The binder covers a largely hydrophobic surface of beta-hydroxyacyl-ACP dehydratase from Companilactobacillus, where helices, strands and loops present aromatic rings and prolines. It is a 114-residue nanobody that meets this surface with all three CDR loops and part of its framework. Every structure and binding outcome here comes from computation, not measurement.

Target sequence: MTTKPENLIPQRYPFEFIDKFVRVEAGVEASAIKLISINEWFFSQDNPNNLIVPRPFVIEMMAQTGVGAILSLHEGENLNVFFGGIRNAMFFKDIVPGDVLNITVKMKKIKGKVGLGSGIVLRNEVVICKADLIFIIEG

Starting binder: QVQLVETGGGLVQPGGSLRLSCTASGFGDGMMGRTWYRQAPGKQRELVAVIFKIFGYTNYTDSVRGRFTISRDNTKNMVYLQMNSLKPEDTAVYYCNVGGNRSWGQGTQVTVSS

Computed backbone of the complex, before any changes:
């Protein structure tokens, strides 16, 4: 299903880092799009020559996508899903203004209060980031 | 449930300093993003500073860059905001949060006036 992030995840302005959910399969997988604008919060006017998306924000984009996959299992419930950590993060290419990112998080395991996911970020079908993601589910 | 307690606010003269503290409980130690926000009267809540556990990365909104410093003490699960060279426009209720949390603490009032 295609949906606005506000319909599925709790993050709101100014910490909302994905533009659209393209596909959500409850508890299994979510895919999202992020368009990188020159006006993004994480670009500083004090460093105008360094317009590269900082790596932690790329991880946050994957994290918010994965939260969507988990929360879609629990529609109508008042649950919090937190991003608990990463493992095996690999960053292959810099991300710059004008890029369109396709973000996919596949859930490997959801056991009790812990979710384990695998995240991948693509630009033009080229892998630019991968990470294993840990989610904490609190009721 | 996640519980957030902000402390350290107060009344200070322009040019003064304050150090805010954030205690967060009810979640594991693996939280990636810890944040400070502020909300001035009649305005939307804005992001002020972020600290990520990975790489020790920090970032700030432009209006506070060079004046504010976010830091964390992982042994006490504390996050701090050192605010130097305070200006009247920094007057706001300051909130901390963690990624994915839907609720907010009470915040701590910072008032900068002569």
């Amino acid at each position: 299903m295609t949906t606005k992030p506000e319909n599925l995840i709790p993050q709101r302005y100014p910490f909302e880092f994905i533009d659209k959910f393209v596909r959500v399969e409850a508890g299994v997988e979510a895919s999202a799009i992020k368009l990188i604008s020159i006006n993004e919060w994480f670009f500083s006017q004090d460093n105008p020559n360094n317009l590269i998306v900082p790596r932690p924000f790329v991880i946050e984009m994957m994290a918010q996508t994965g939260v969507g996959a988990i929360l879609s299992l629990h529609e109508g419930e008042n649950l919090n899903v937190f991003f608990g950590g990463i493992r095996n993060a690999m960053f292959f290419k810099d991300i710059v203004p004008g890029d369109v990112l396709n973000i996919t998080v596949k859930m490997k395991k959801i056991k009790g209060k812990v979710g384990l996911g695998s995240g991948i970020v693509l630009r033009n079908e080229v892998v630019i980031c991968k990470a294993d993601l840990i989610f904490i589910i609190e009721g | 449930q996640v519980q957030l307690v902000e402390t350290g606010g107060g009344l200070v003269q322009p040019g003064g300093s304050l150090r805010l503290s954030c205690t967060a409980s009810g979640f594991g130690d693996g939280m990636m993003g810890r944040t400070w926000y502020r909300q001035a009267p009649g305005k939307q809540r804005e992001l002020v500073a972020v600290i990520f556990k990975i790489f020790g990365y920090t970032n700030y909104t432009d209006s506070v860059r060079g004046r504010f410093t976010i830091s964390r003490d992982n042994t006490k699960n504390m996050v701090y905001l050192q605010m130097n060279s305070l200006k009247p426009e920094d007057t706001a209720v300051y909130y901390c949060n963690v990624g994915g949390n839907r609720s907010w603490g009470q915040g701590t009032q910072v008032t900068v006036s002569s």

Numbering is sequential along each chain and follows no antibody scheme. Swaps always name binder residues, and each candidate is compared with the parent sequence, the best design so far.

## Candidate 1: F52T

Binder F52, in CDR2, rests against target helix residues P56 and F57. Carrying F52T, the binder is predicted to underperform the parent sequence by a wide margin. No reliable bound arrangement emerges. Threonine is probably too small and polar to replace a ring on this patch.

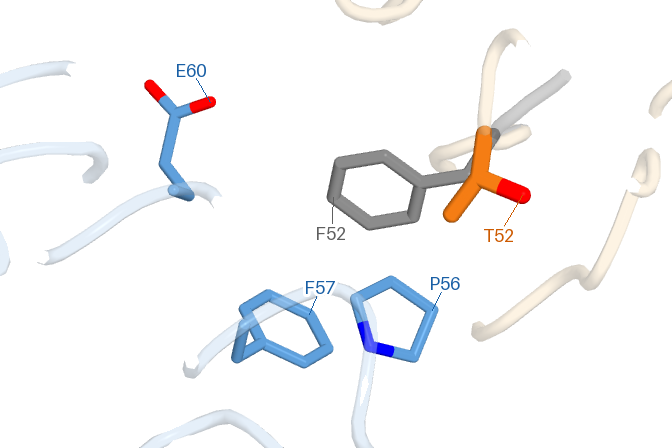
F52T overlaid on the parent's pose, with the old side chain gray, the new one orange and target P56, F57 and E60 blue. In every panel, a dashed line is a polar contact in that particular model; some don't hold up in repeat predictions, and the text doesn't count them.

## Candidate 2: M31V+F52W+N101R

Binder M31 in CDR1 and N101 in CDR3 both touch target F82, while binder F52 meets target P56 and F57. The M31V+F52W+N101R form is expected to grip less tightly. Its placement is uncertain, so contacts cannot explain the loss or single out a swap.

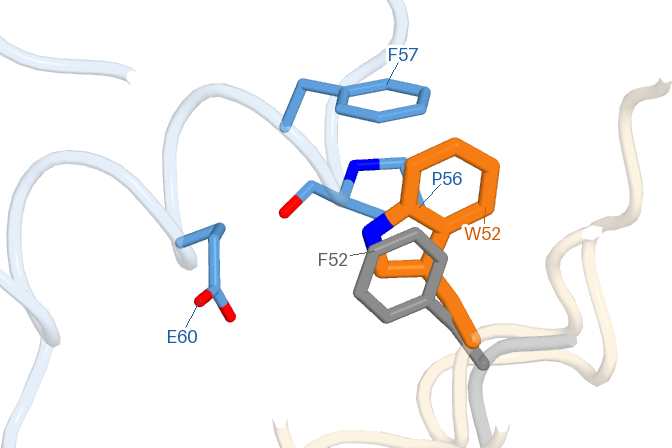
F52W overlaid on the parent's pose, beside target P56, F57 and E60.

## Candidate 3: G99K

Binder G99, in CDR3, only grazes target Q11, V81 and F82. The prediction flags G99K as much looser than the parent sequence. The binder finds no dependable position, perhaps because this site needs glycine's small size or backbone freedom.

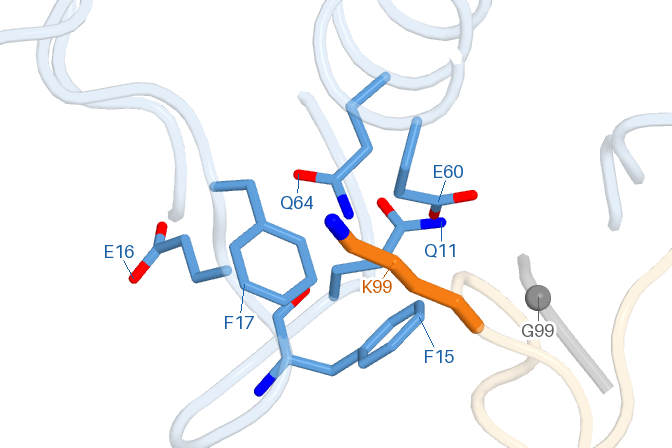
G99K overlaid on the parent's pose, near target Q11, F15, E16 and E60.

## Candidate 4: M31A

Binder M31 lies against target strand residue F82. After M31A, the modelled interface is far more stable, and this candidate becomes the parent sequence.

The alanine just brushes target F83, but the framework gains contacts: binder Q44 meets target Y13, and the backbone of binder L47 hydrogen-bonds to target W41. Removing the long side chain may let the whole nanobody settle more comfortably.

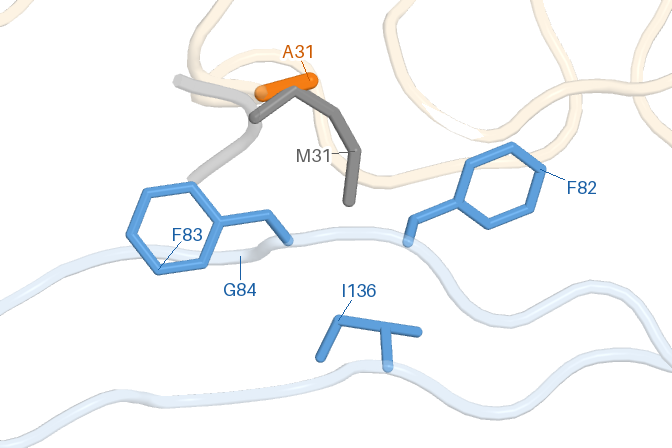
M31A with target F82, F83, G84 and I136.

## Candidate 5: G26M+V50L+I54V

Binder G26 in CDR1 skims target E138. In CDR2, V50 touches target W41, and I54 sits among target P56, I59 and I86. With G26M+V50L+I54V, predicted binding falls far short of the parent sequence.

Binder M26 reaches target F82 and E138, L50 stays on target W41, and V54 moves to target F83. Binder M32 trades target F83 for F15, F17 and E60, and framework contacts with target Y13 and P14 disappear. This rearrangement may cost more than the new contacts supply.

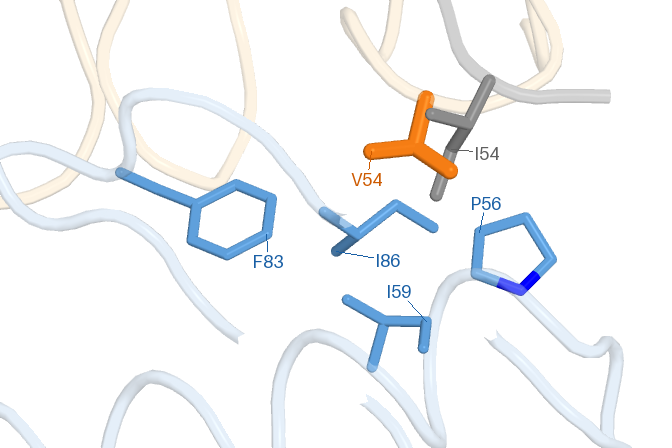
I54V with target P56, I59, F83 and I86.

## Candidate 6: A31L+G99R

Binder A31 lightly touches target F83, and binder G99 has no consistent partner. The A31L+G99R form has a much weaker computed grip.

The leucine still only brushes target F83. The arginine contacts target Q11 and forms a salt bridge with target E60, but binder Q44 leaves target Y13, and target W41 loses its hydrogen bond to binder L47 and its contact with binder T61. Bulk at either position may unseat the framework, at a cost the salt bridge does not repay.

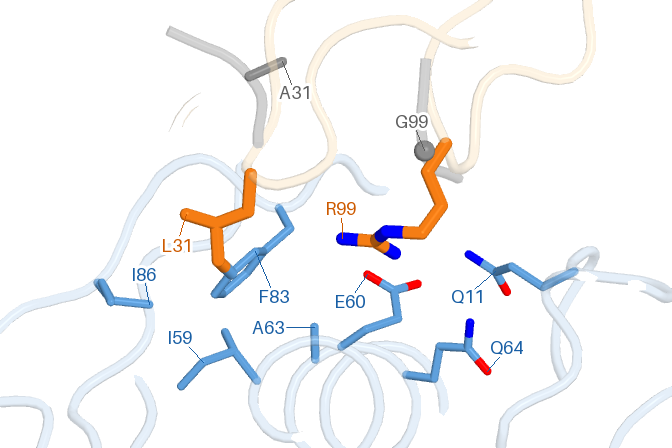
A31L+G99R with target Q11, E60, F83 and I86.

## Candidate 7: F52D+G99R

Binder F52 leans on target P56 and F57, while binder G99 makes no lasting contact. F52D+G99R is flagged as far looser in the prediction. No trustworthy pose results. A charge on a hydrophobic patch and the loss of glycine are both plausible causes.

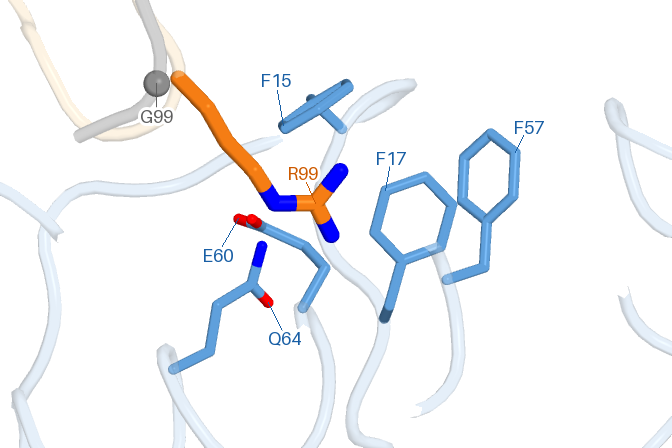
G99R overlaid on the parent's pose, near target F15, F17, F57 and E60.

## Candidate 8: F27Y+V50S

Binder F27 in CDR1 contacts target F82, and binder V50 contacts target W41. The interface after F27Y+V50S is predicted to be much less stable. The complex is too uncertain to give new contacts. Both swaps add a hydroxyl where nonpolar groups meet, which may make burial costlier.

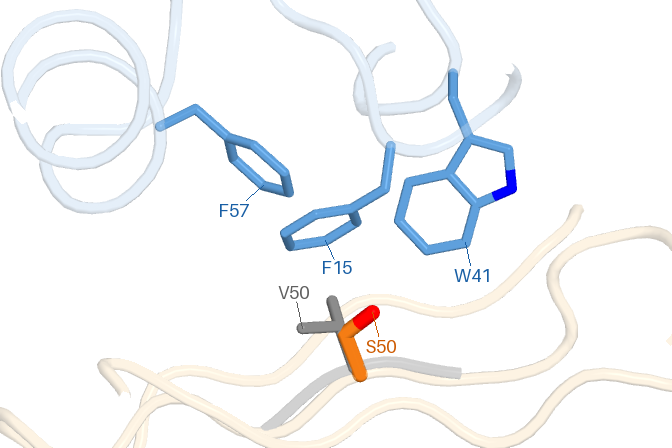
V50S overlaid on the parent's pose, beside target F15, W41 and F57.

## Candidate 9: I54L+F55W

In CDR2, I54 nestles against target P56, I59 and I86, and its neighbour F55 against target R55, P56 and F91. The binder carrying I54L+F55W is expected to bind far less well than the parent sequence. Both swaps preserve hydrophobic character, so shape may be the difficulty, but there is no reliable pose to confirm it.

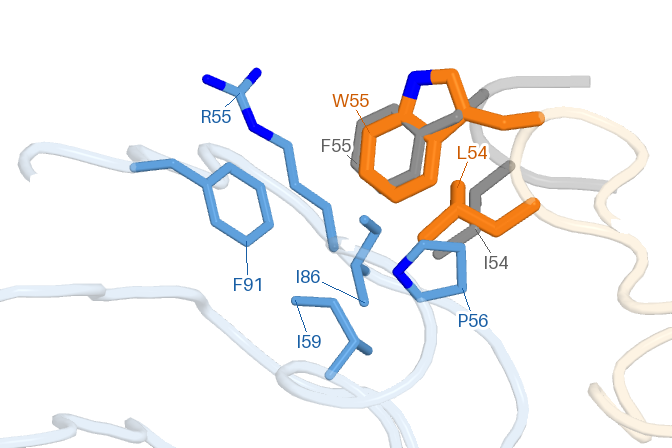
I54L+F55W with target R55, P56, I59, I86 and F91.

## Candidate 10: G33R+F55W

Binder G33, in CDR1, has no regular partner, while binder F55 touches target R55, P56 and F91. The G33R+F55W form is predicted to grip more tightly and becomes the parent sequence.

The arginine makes a salt bridge with target E60, and the tryptophan keeps the old ring's partners while adding target I86. Binder Y37, Q44 and I54 lose target P14, Y13 and I59, respectively. The charge pair, the broader ring or both may account for the gain. Since tryptophan is tolerated here, candidate 9 probably suffers from I54L or from that pairing.

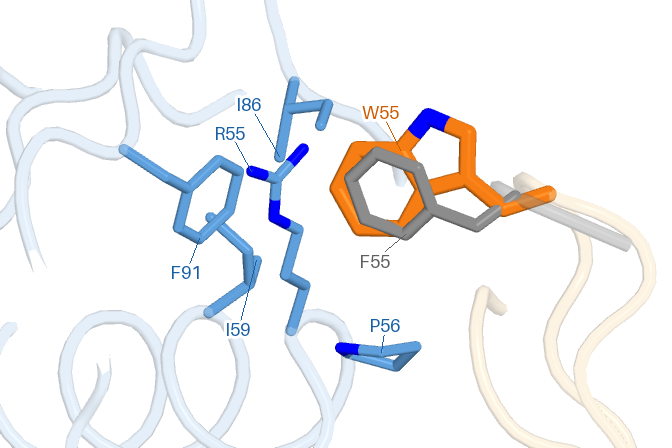
F55W with target R55, P56, I59, I86 and F91.

## Candidate 11: F27M+R33M+G100L

Binder F27 rests on target F82, binder R33 pairs with target E60, and G100 in CDR3 grazes target V81 and F82. Modelling flags F27M+R33M+G100L as tighter, and all three swaps enter the parent sequence.

Binder M27 keeps target F82, M33 exchanges the salt bridge for target F15, P56 and F57, and L100 covers target N80 and F82. Binder M32, Y37 and W55 gain target I86, P14 and A89, respectively, while binder F52 and N101 lose target F57 and F82. Wider hydrophobic coverage is a likely reason, though no swap is isolated. The salt bridge appears dispensable.

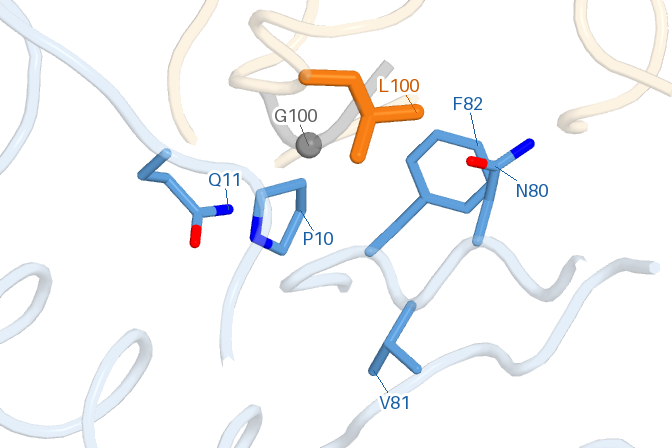
G100L with target P10, Q11, N80, V81 and F82.

## Candidate 12: F52I+G99T+S103T

Binder F52 now touches target P56 and F83. In CDR3, the G99 backbone hydrogen-bonds to target Q11, and S103 skims target N80. After F52I+G99T+S103T, the computed interface is far less stable.

Binder I52 contacts target P56 and F57, binder T99 loses the hydrogen bond, and binder T103 has no steady partner. Binder M32 also loses its backbone bond to target F83 and its contacts with target G85 and I86. Release of this strand probably outweighs new contacts with target F15 and E60.

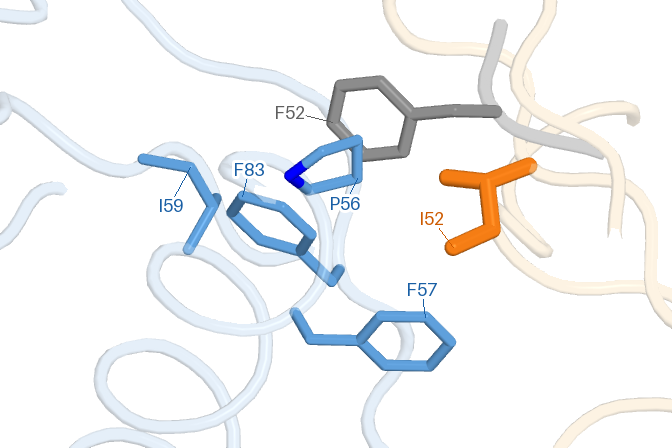
F52I with target P56, F57, I59 and F83.

## Candidate 13: T35L+N59F

Binder T35 in CDR1 touches target F15. N59 in CDR2 lies against target W41 and hydrogen-bonds to the backbone of target F42. With T35L+N59F, the binder greatly underperforms the parent sequence in predicted binding.

The leucine retains target F15, and the phenylalanine meets target W41, F42 and Q45, with new hydrogen bonds to that glutamine forming elsewhere. However, the bond to target F42 is gone, and target W41 loses its bond to binder L47 and its contact with binder V50. The original interactions seem to matter more than their replacements.

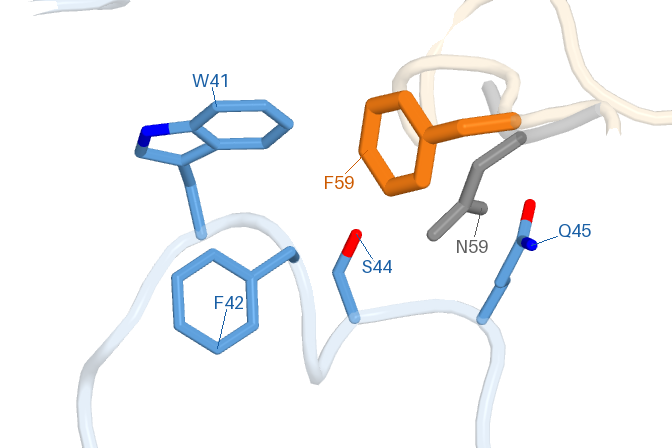
N59F with target W41, F42, S44 and Q45.

## Candidate 14: M27I+T35L+Y57R

Binder M27 and T35 contact target F82 and F15, respectively, and Y57 in CDR2 spans target P54, P56 and F57. The M27I+T35L+Y57R form is expected to hold the target much less tightly. Its pose is unresolved. Replacing a ring with a charge on this nonpolar patch may contribute, as may either other swap.

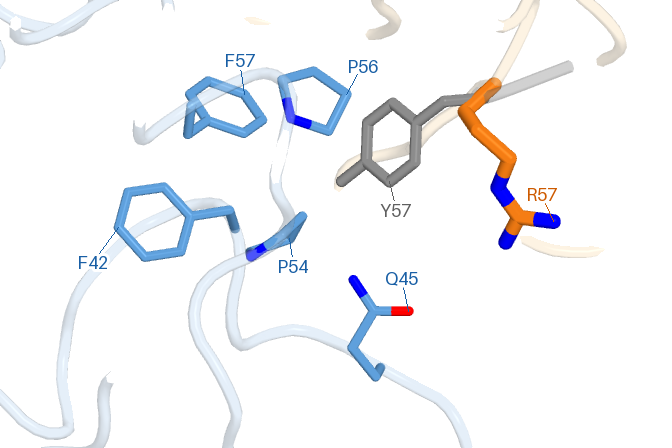
Y57R overlaid on the parent's pose, near target P54, P56 and F57.

## Candidate 15: L100W

Binder L100 sits against target N80 and F82. L100W comes out as probably indistinguishable from the parent sequence in predicted binding, and leucine stays. The tryptophan keeps target F82 and trades target N80 for Q11, suggesting that either hydrophobic side chain covers this spot adequately.

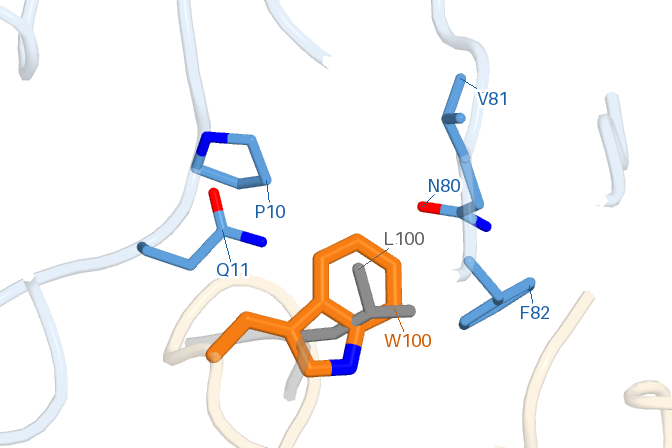
L100W with target P10, Q11, N80, V81 and F82.

## Candidate 16: N59M

Binder N59 touches target W41 and hydrogen-bonds to the target F42 backbone. The interface after N59M is modelled as much less stable.

Methionine reaches target W41, F42, Q45 and F57 but loses the hydrogen bond, and binder W55 slips off target A89. Together with candidate 13, this suggests that a well-placed amide is worth more here than added hydrophobic contact.

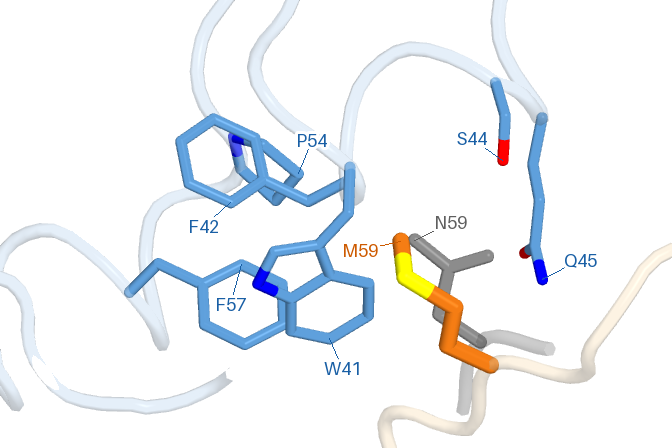
N59M with target W41, F42, Q45 and F57.

## The resulting design

Candidate 11 is the best overall, with far better predicted binding than the starting binder. Its net changes are F27M+M31A+G33M+F55W+G100L, and its interface is modelled with confidence.

Final sequence: QVQLVETGGGLVQPGGSLRLSCTASGMGDGAMMRTWYRQAPGKQRELVAVIFKIWGYTNYTDSVRGRFTISRDNTKNMVYLQMNSLKPEDTAVYYCNVGLNRSWGQGTQVTVSS

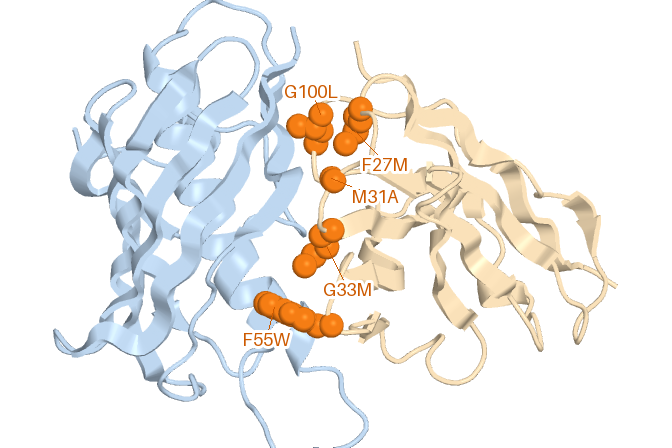
The whole final complex, with the target pale blue, the binder pale orange and side chains that differ from the start as orange spheres.

## What this target wants

The predictions favor hydrophobic coverage held in place by a few hydrogen bonds. Binder M33, F52, W55 and Y57 surround target P56, and binder I54 and W55 cover target I86. Binder M27 and L100 meet target F82, with tryptophan serving about equally at 100, while binder M32 pairs backbone to backbone with target F83. Binder L47, V50, N59 and T61 gather around target W41. The methionines at 27 and 33, the tryptophan at 55 and the leucine at 100 arrive in combinations, so their separate contributions remain unknown.

Single swaps give the clearest guidance: the predictions favor a small alanine at binder position 31, phenylalanine at 52, a hydrogen-bonding asparagine at 59 and glycine at 99. Combined swaps suggest further caution about altering binder T35, V50 or I54, or putting polar or charged groups in place of the aromatic contacts at 52 and 57. Above all, the predictions argue against adding bulk or a salt bridge at the expense of the hydrogen bonds to target Q11, W41, F42 and F83.